Researcher: An arginine on the target's last helix has binder acids gathered around it. The target is a bacterial Rho termination factor N-terminal domain-containing protein, and the binder is a two-helix minibinder.

Target sequence: MSEEVKEISFDELGLTKPLEKMTAKELRALCMDKLPMISGASGKEKEVLVQEIKEVFGIVEEEQISPYKKQIHEIKRQIRALREKKSATEDRTQRDRIRRQITKLKKRTRRLARAV

Starting binder: SKEIERWYEEEKEIFRERIRVYRRLLRAHLRRIKRYRKKAQSSDGRLKAQYQIAMRRAQRNYAKALRKLNQLQRDYREAKQDQREYQREEAAS

Co-folded model of the target and the binder:
Amino acid sequence: MSEEVKEISFDELGLTKPLEKMTAKELRALCMDKLPMISGASGKEKEVLVQEIKEVFGIVEEEQISPYKKQIHEIKRQIRALREKKSATEDRTQRDRIRRQITKLKKRTRRLARAV
Amino acid sequence: SKEIERWYEEEKEIFRERIRVYRRLLRAHLRRIKRYRKKAQSSDGRLKAQYQIAMRRAQRNYAKALRKLNQLQRDYREAKQDQREYQREEAAS
Repeated sequence: MSEEVKEISFDELGLTKPLEKMTAKELRALCMDKLPMISGASGKEKEVLVQEIKEVFGIVEEEQISPYKKQIHEIKRQIRALREKKSATEDRTQRDRIRRQITKLKKRTRRLARAV
Repeated sequence: SKEIERWYEEEKEIFRERIRVYRRLLRAHLRRIKRYRKKAQSSDGRLKAQYQIAMRRAQRNYAKALRKLNQLQRDYREAKQDQREYQREEAAS
């Protein structure tokens, strides 16, 4: 007779609200019922339980996304300004310089997007 | 210009912070792998199976976080190189 223990995903926990909005009592009950690998849950505070649950499932906080978005938006504004400057510029050397600047800024936006 | 140099510094700080986050995450997963392995060795039946599952999940999470850390470190080095190239161009003009 197999007593195979099934791996449970975060979604399979059946949460009706975010972990951050659960009480310590609710979090302790969740751990005792579905996450026995978190030892000593009855003696742990809410913040500790939330952090340990996130670590079990490999959840990484994304709370600083708005600084990345702001930086990307600023760079995109600069790219637009350079495109307007390039359209008004006829000298080949200056157009090439502007083109290279745009390429560098696009590289930065892609790199920042990967940091999320 | 001073504005462009500030942008490079801000970008580098974004990557430094994310690298710090993922280094902490890797250490946490490594500790969990070691803890669950030990607990599995001292357990039987259903409880042993639960610790083995938790250990394997922590191993997968460690590998995922390591891949992300490596990508962040490559991008950080690229950002530093781009800044040095800008500084050389500025000094030459």

Modeller: That is the target's Arg111, which forms salt bridges with the binder's Glu11, Glu78 and Asp82. All structures and outcomes here are computed, not measured. Each step makes swaps in the incumbent, the best binder so far, and is compared with it.

Researcher: The first step puts leucine in place of Ile14, valine in place of Lys68 and glycine in place of Asp75. Ile14 rests on the target's Tyr68 and Leu112, Lys68 hydrogen-bonds to its backbone at Arg114 and Val116, and Asp75 lies against its Arg111 and pairs with Arg114.

Modeller: The modelled interface deteriorates, and the binder has no reliable placement. Losing polar links may matter, as may glycine's weak helix preference, but the swaps cannot be separated.

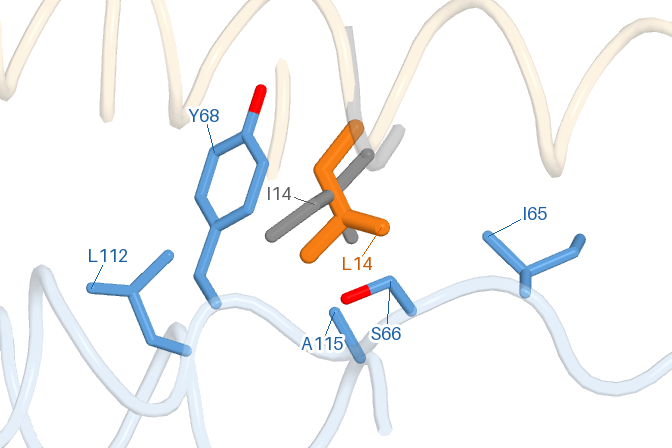
Leucine in place of Ile14 near the target's Tyr68 and Leu112, with the old side chain gray, the new orange and target residues blue. Only one of the repeated predictions is pictured each time, with dashes for its possible hydrogen bonds; the text goes by what most predictions agree on, which may be fewer bonds.

Researcher: What about glutamine in place of Glu11, alanine in place of Glu78 and arginine in place of Ala79? Glu11 pairs with the target's Arg108 and Arg111 and touches Leu112. Glu78 pairs with its Lys107, Arg111 and Arg114, and Ala79 touches Arg111.

Modeller: Computed binding goes down sharply, and the pose is uncertain. Removing acids and adding a base probably works against such a positive surface.

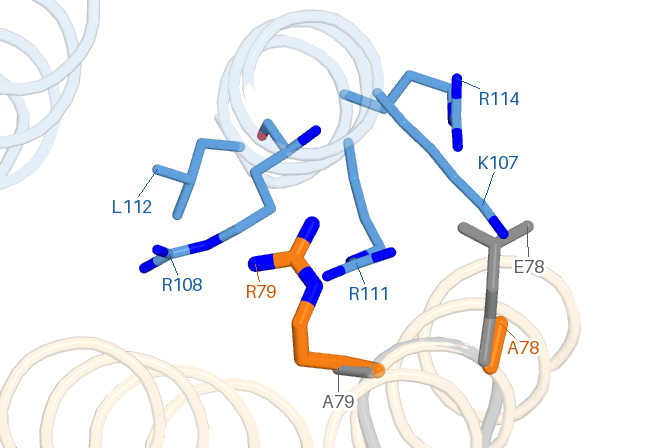
Alanine in place of Glu78 and arginine in place of Ala79, overlaid on the earlier pose near the target's Lys107, Arg111 and Arg114.

Researcher: And valine in place of Leu72, which rests on the target's Ala115?

Modeller: It is predicted to be harmless, with no real gain, so the incumbent stays. The shorter valine only grazes Ala115. Nearby contacts shift, with the binder's Phe15 trading the target's Ala115 for Leu112, which may compensate.

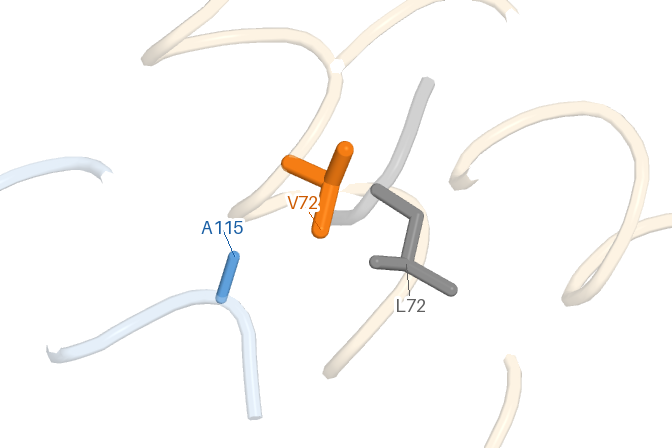
Valine in place of Leu72, with the target's Ala115.

Researcher: Next is arginine in place of Asp82, a salt-bridge partner of the target's Lys107 and Arg111.

Modeller: That is expected to hurt. No dependable pose emerges, plausibly because reversing the charge turns attraction into repulsion.

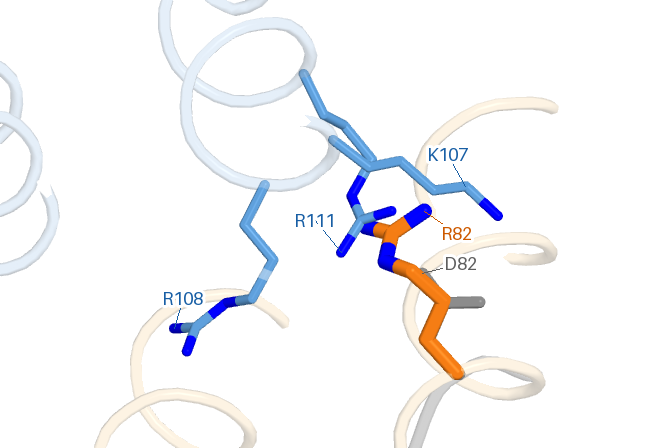
Arginine in place of Asp82, overlaid on the earlier pose near the target's Lys107 and Arg111.

Researcher: Suppose the only swap is glutamine in place of Glu11, the acid between the target's Arg108 and Arg111.

Modeller: The variant is inferior by the score, and its placement is unresolved. Glutamine keeps roughly the same shape, so the missing charge is the likely cause.

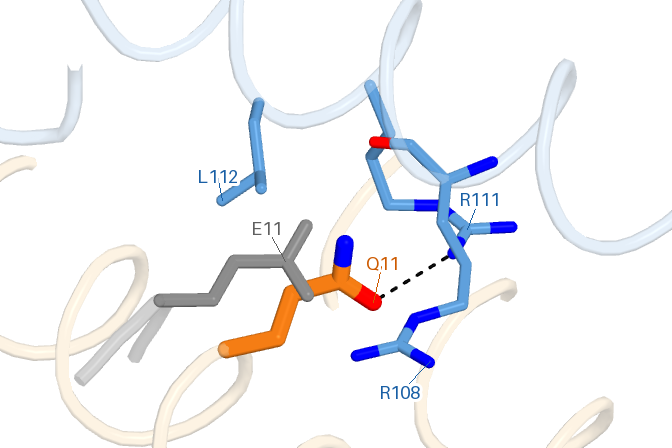
Glutamine in place of Glu11, with the target's Arg108, Arg111 and Leu112.

Researcher: How about asparagine in place of the binder's Gln71, which touches the target's Arg114 and hydrogen-bonds to its backbone?

Modeller: The swap is predicted to be harmful. Asparagine, one carbon shorter, holds no lasting contact and probably cannot reach that backbone. The binder's Arg74 also ends up near the like-charged Arg114.

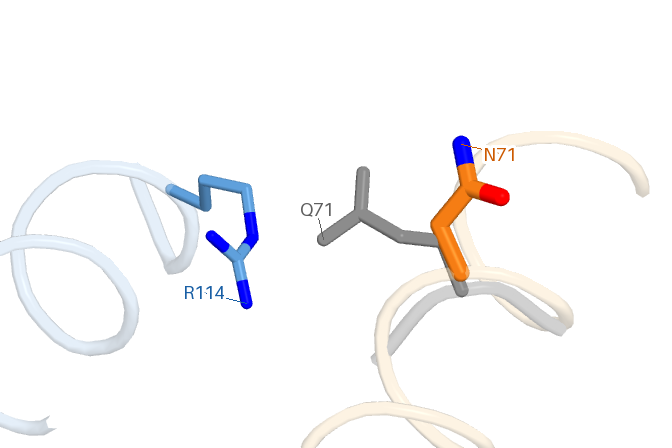
Asparagine in place of Gln71, with the target's Arg114.

Researcher: Then comes glutamate in place of Asp75, which lies against the target's Arg111 and pairs with Arg114.

Modeller: Computed binding goes down. Glutamate keeps both interactions, but the binder's Glu78 loses its salt bridge to Arg111 and its packing there and on the target's Lys107. The longer acid may crowd its neighbour, so charge alone seems insufficient.

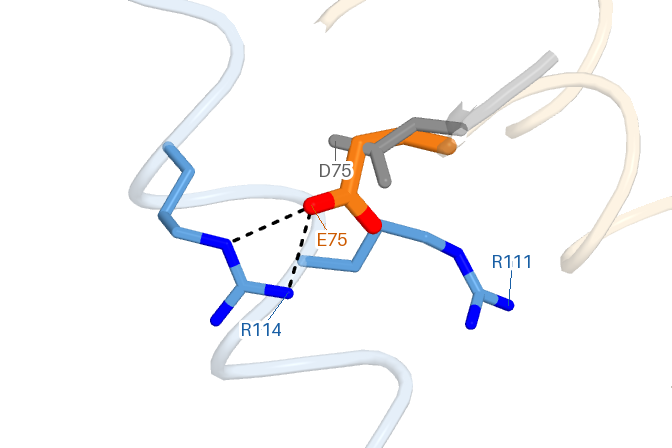
Glutamate in place of Asp75, with the target's Arg111 and Arg114.

Researcher: What happens with phenylalanine in place of His29, which just brushes the target's Glu55 and Gly58?

Modeller: The modelled interface improves, and this becomes the incumbent. Phe29 settles on Gly58, and the binder's Arg35 gains a hydrogen bond to the target's Ser39. Glycine leaves its backbone exposed, which probably suits a flat, nonpolar ring.

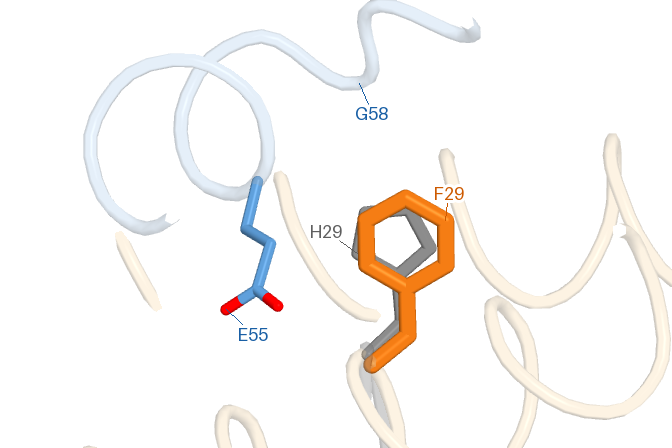
Phenylalanine in place of His29, with the target's Glu55 and Gly58.

Researcher: Now take alanine in place of Glu11, which bridges the target's Arg108 and Arg111 and touches Leu112.

Modeller: It is expected to hurt badly. Alanine touches only the target's Tyr68, and the binder's Asp75 and Ala79 stop packing on Arg111. With the glutamine result, this suggests the position needs its charge, and perhaps its reach too.

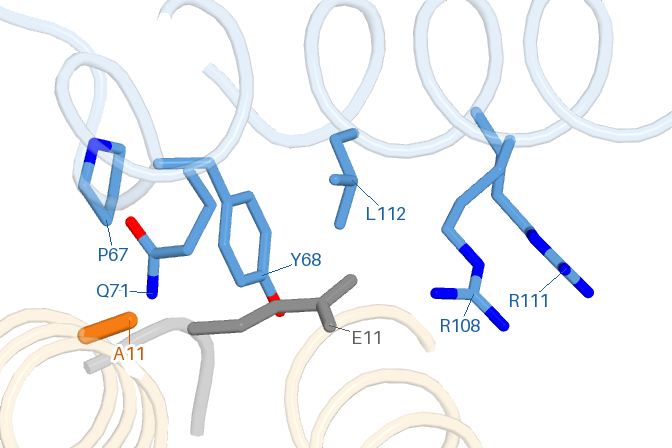
Alanine in place of Glu11, with the target's Tyr68, Arg108, Arg111 and Leu112.

Researcher: And phenylalanine in place of Tyr36, which sits on the target's Met37?

Modeller: The modelled interface deteriorates. The ring leaves Met37 and merely skims the target's Val56, while the binder's Arg35 loses its bond to Ser39 and Glu78 its bridge to Arg114. Only a hydroxyl is removed, and the contacts do not explain why so much shifts.

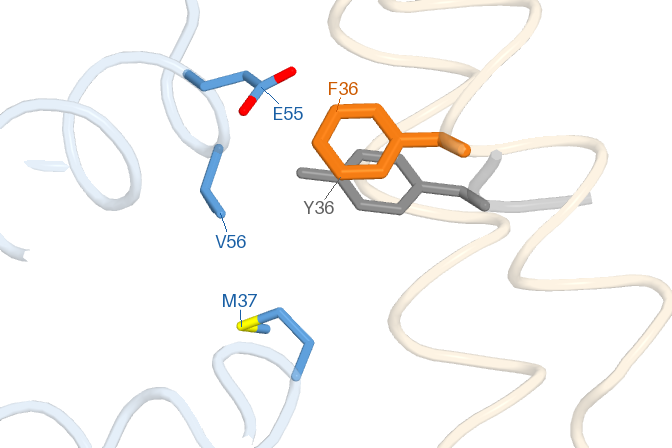
Phenylalanine in place of Tyr36, with the target's Met37 and Val56.

Researcher: The next step has serine in place of Trp7, which leans on the target's Gln78 and makes a backbone hydrogen bond with its Arg108.

Modeller: Computed binding goes up, so Ser7 is carried forward. It hydrogen-bonds to the target's Gln71 and Arg108 through both side chain and backbone, and the binder's Phe15 gains contact with the target's Leu112. A small polar residue may let this helix settle closer.

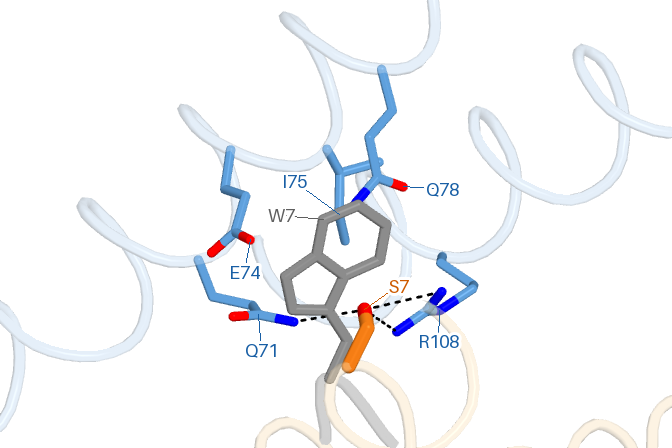
Serine in place of Trp7, with the target's Gln71, Gln78 and Arg108.

Researcher: What of alanine in place of Glu13, which has no regular partner on the target?

Modeller: The result is about level by the score, and the swap is not kept. Alanine finds no partner either, so the position probably contributes little, although the binder's Phe15 slips off the target's Leu112.

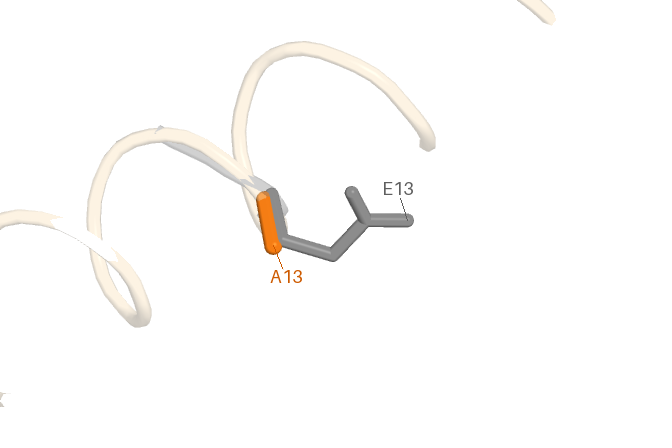
Alanine in place of Glu13, with no target residue near enough to draw.

Researcher: Consider valine in place of Arg18, methionine in place of Gln71 and leucine in place of Ala79. Arg18 and Gln71 hydrogen-bond to the target's backbone at Ala115 and Arg114 respectively, and Ala79 touches its Arg111.

Modeller: Together they are predicted to be very harmful. Val18 meets the target's Tyr68 and Met71 its Arg114 and Ala115, but neither side chain can donate a hydrogen bond. Leu79 hardly meets Arg111, and the binder's Glu11 loses its bridge there. The new packing apparently cannot repay the polar losses, though no one swap can be blamed.

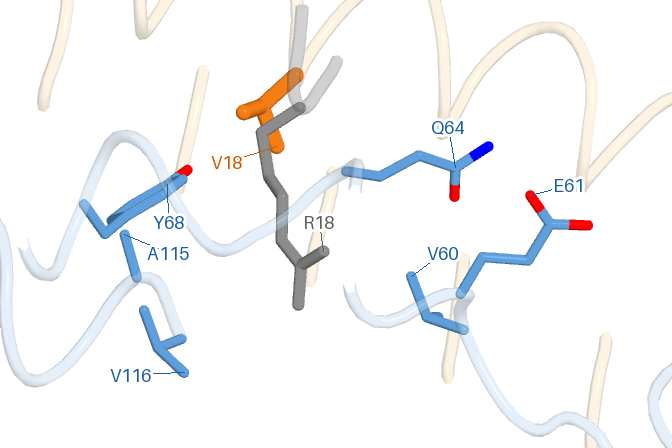
Valine in place of Arg18, with the target's Tyr68, Ala115 and Val116.

Researcher: Another combination is phenylalanine in place of Ile14, glutamine in place of Glu17 and leucine in place of Arg32. Ile14 touches the target's Pro67, Tyr68 and Leu112. Glu17 has no stable partner, and Arg32 pairs with the target's Glu52 and Glu55.

Modeller: This variant is superior by the score and takes over as incumbent. Phe14 lies against Tyr68, Leu112 and the target's Ala115, Gln17 stays free, and Leu32 rests on Glu55 without the salt bridges. The target's Gln71 now bonds to the backbone of the binder's Glu10 and Glu11 instead of to Ser7. The ring may fill a nonpolar patch better, but the credit belongs to the set.

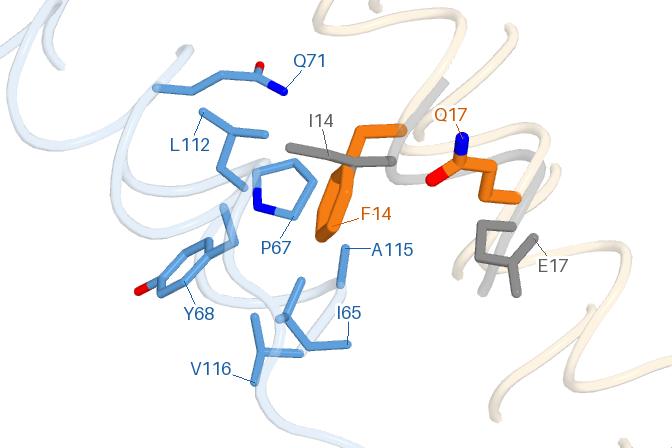
Phenylalanine in place of Ile14 and glutamine in place of Glu17, with the target's Tyr68, Leu112 and Ala115.

Researcher: How does phenylalanine in place of Gln83 fare? That glutamine makes no sustained contact with the target.

Modeller: Computed binding goes down. Phenylalanine makes none either. Contacts come and go elsewhere, with the binder's Leu25 leaving the target's Val60, but they offer no clear explanation.

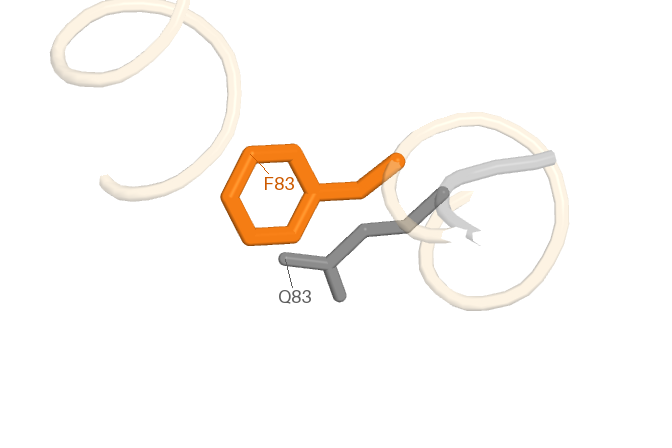
Phenylalanine in place of Gln83, with no target residue within drawing range.

Researcher: Now there is tryptophan in place of Tyr22, phenylalanine in place of Tyr36 and lysine in place of Arg37. Tyr22 grazes the target's Val60, Tyr36 sits on its Met37, and Arg37 has no settled partner.

Modeller: The set is predicted to be helpful, and all of it is carried forward. Trp22 rests against Val60, Phe36 stays on Met37, and Lys37 remains free. Tryptophan's larger ring may close a gap, though that swap is not isolated. Phe36 alone fared worse earlier, so its effect may depend on context or be outweighed here.

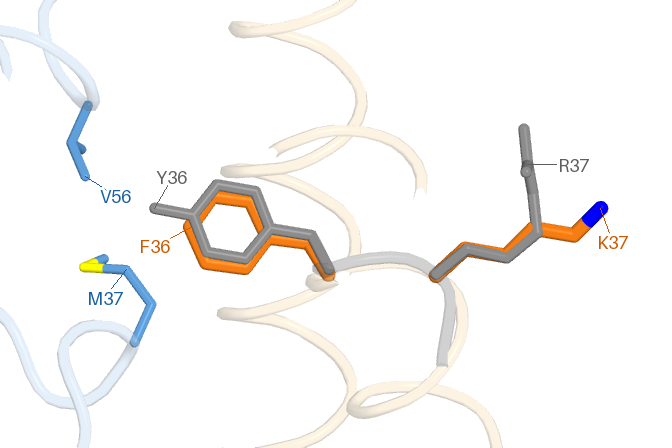
Phenylalanine in place of Tyr36 and lysine in place of Arg37, with the target's Met37 and Val56.

Researcher: What about lysine in place of Arg46, phenylalanine in place of Asp75 and valine in place of Ala79? Arg46 touches the target's Val5, Asp75 pairs with its Arg114, and both Asp75 and Ala79 touch its Arg111.

Modeller: The modelled interface deteriorates. Lys46 and Val79 keep their partners, and Phe75 spreads over Arg111, Arg114 and the target's Ala115, but the salt bridge is gone. That loss or the extra bulk may be responsible, although the swaps are not separated.

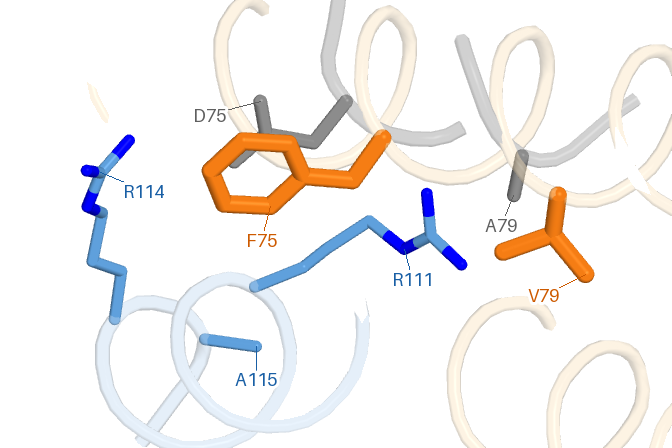
Phenylalanine in place of Asp75 and valine in place of Ala79, with the target's Arg111, Arg114 and Ala115.

Researcher: Which design is best overall, then?

Modeller: The one carrying Ser7, Phe14, Gln17, Trp22, Phe29, Leu32, Phe36 and Lys37. It is far superior to the start by the score, with a confidently predicted interface.

Final binder: SKEIERSYEEEKEFFRQRIRVWRRLLRAFLRLIKRFKKKAQSSDGRLKAQYQIAMRRAQRNYAKALRKLNQLQRDYREAKQDQREYQREEAAS

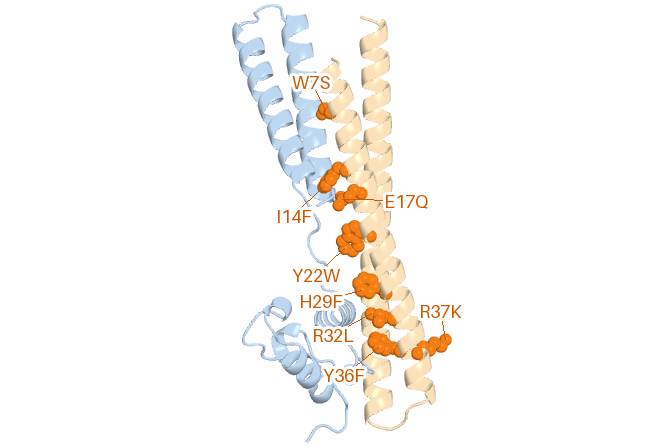
The final complex, with the target pale blue, the binder pale orange and side chains that differ from the start as orange spheres.

Researcher: So what does this target want from a binder?

Modeller: The predictions favor acids facing its basic helix: the binder's Glu11 against Arg108 and Arg111, Glu78 and Asp82 against Lys107 and Arg111, and a short Asp75 against Arg114. They also favor long hydrogen-bond donors at binder positions 18, 68 and 71, within reach of the target's terminal backbone, and a small polar residue at 7.

Aromatic rings appear to suit binder position 29 over the target's Gly58 and, judging from combined swaps, 14 by its Tyr68 and Leu112 and 22 by its Val60. The binder's Ile53, Ala54 and Arg57 hold the region around the target's Val5, Glu7 and Met37, but go untested.

The predictions argue against neutralizing Glu11, reversing the charge of Asp82, shortening the binder's Gln71 or lengthening Asp75. Enlarging Ala79 also looks risky, though that swap only ever comes with others.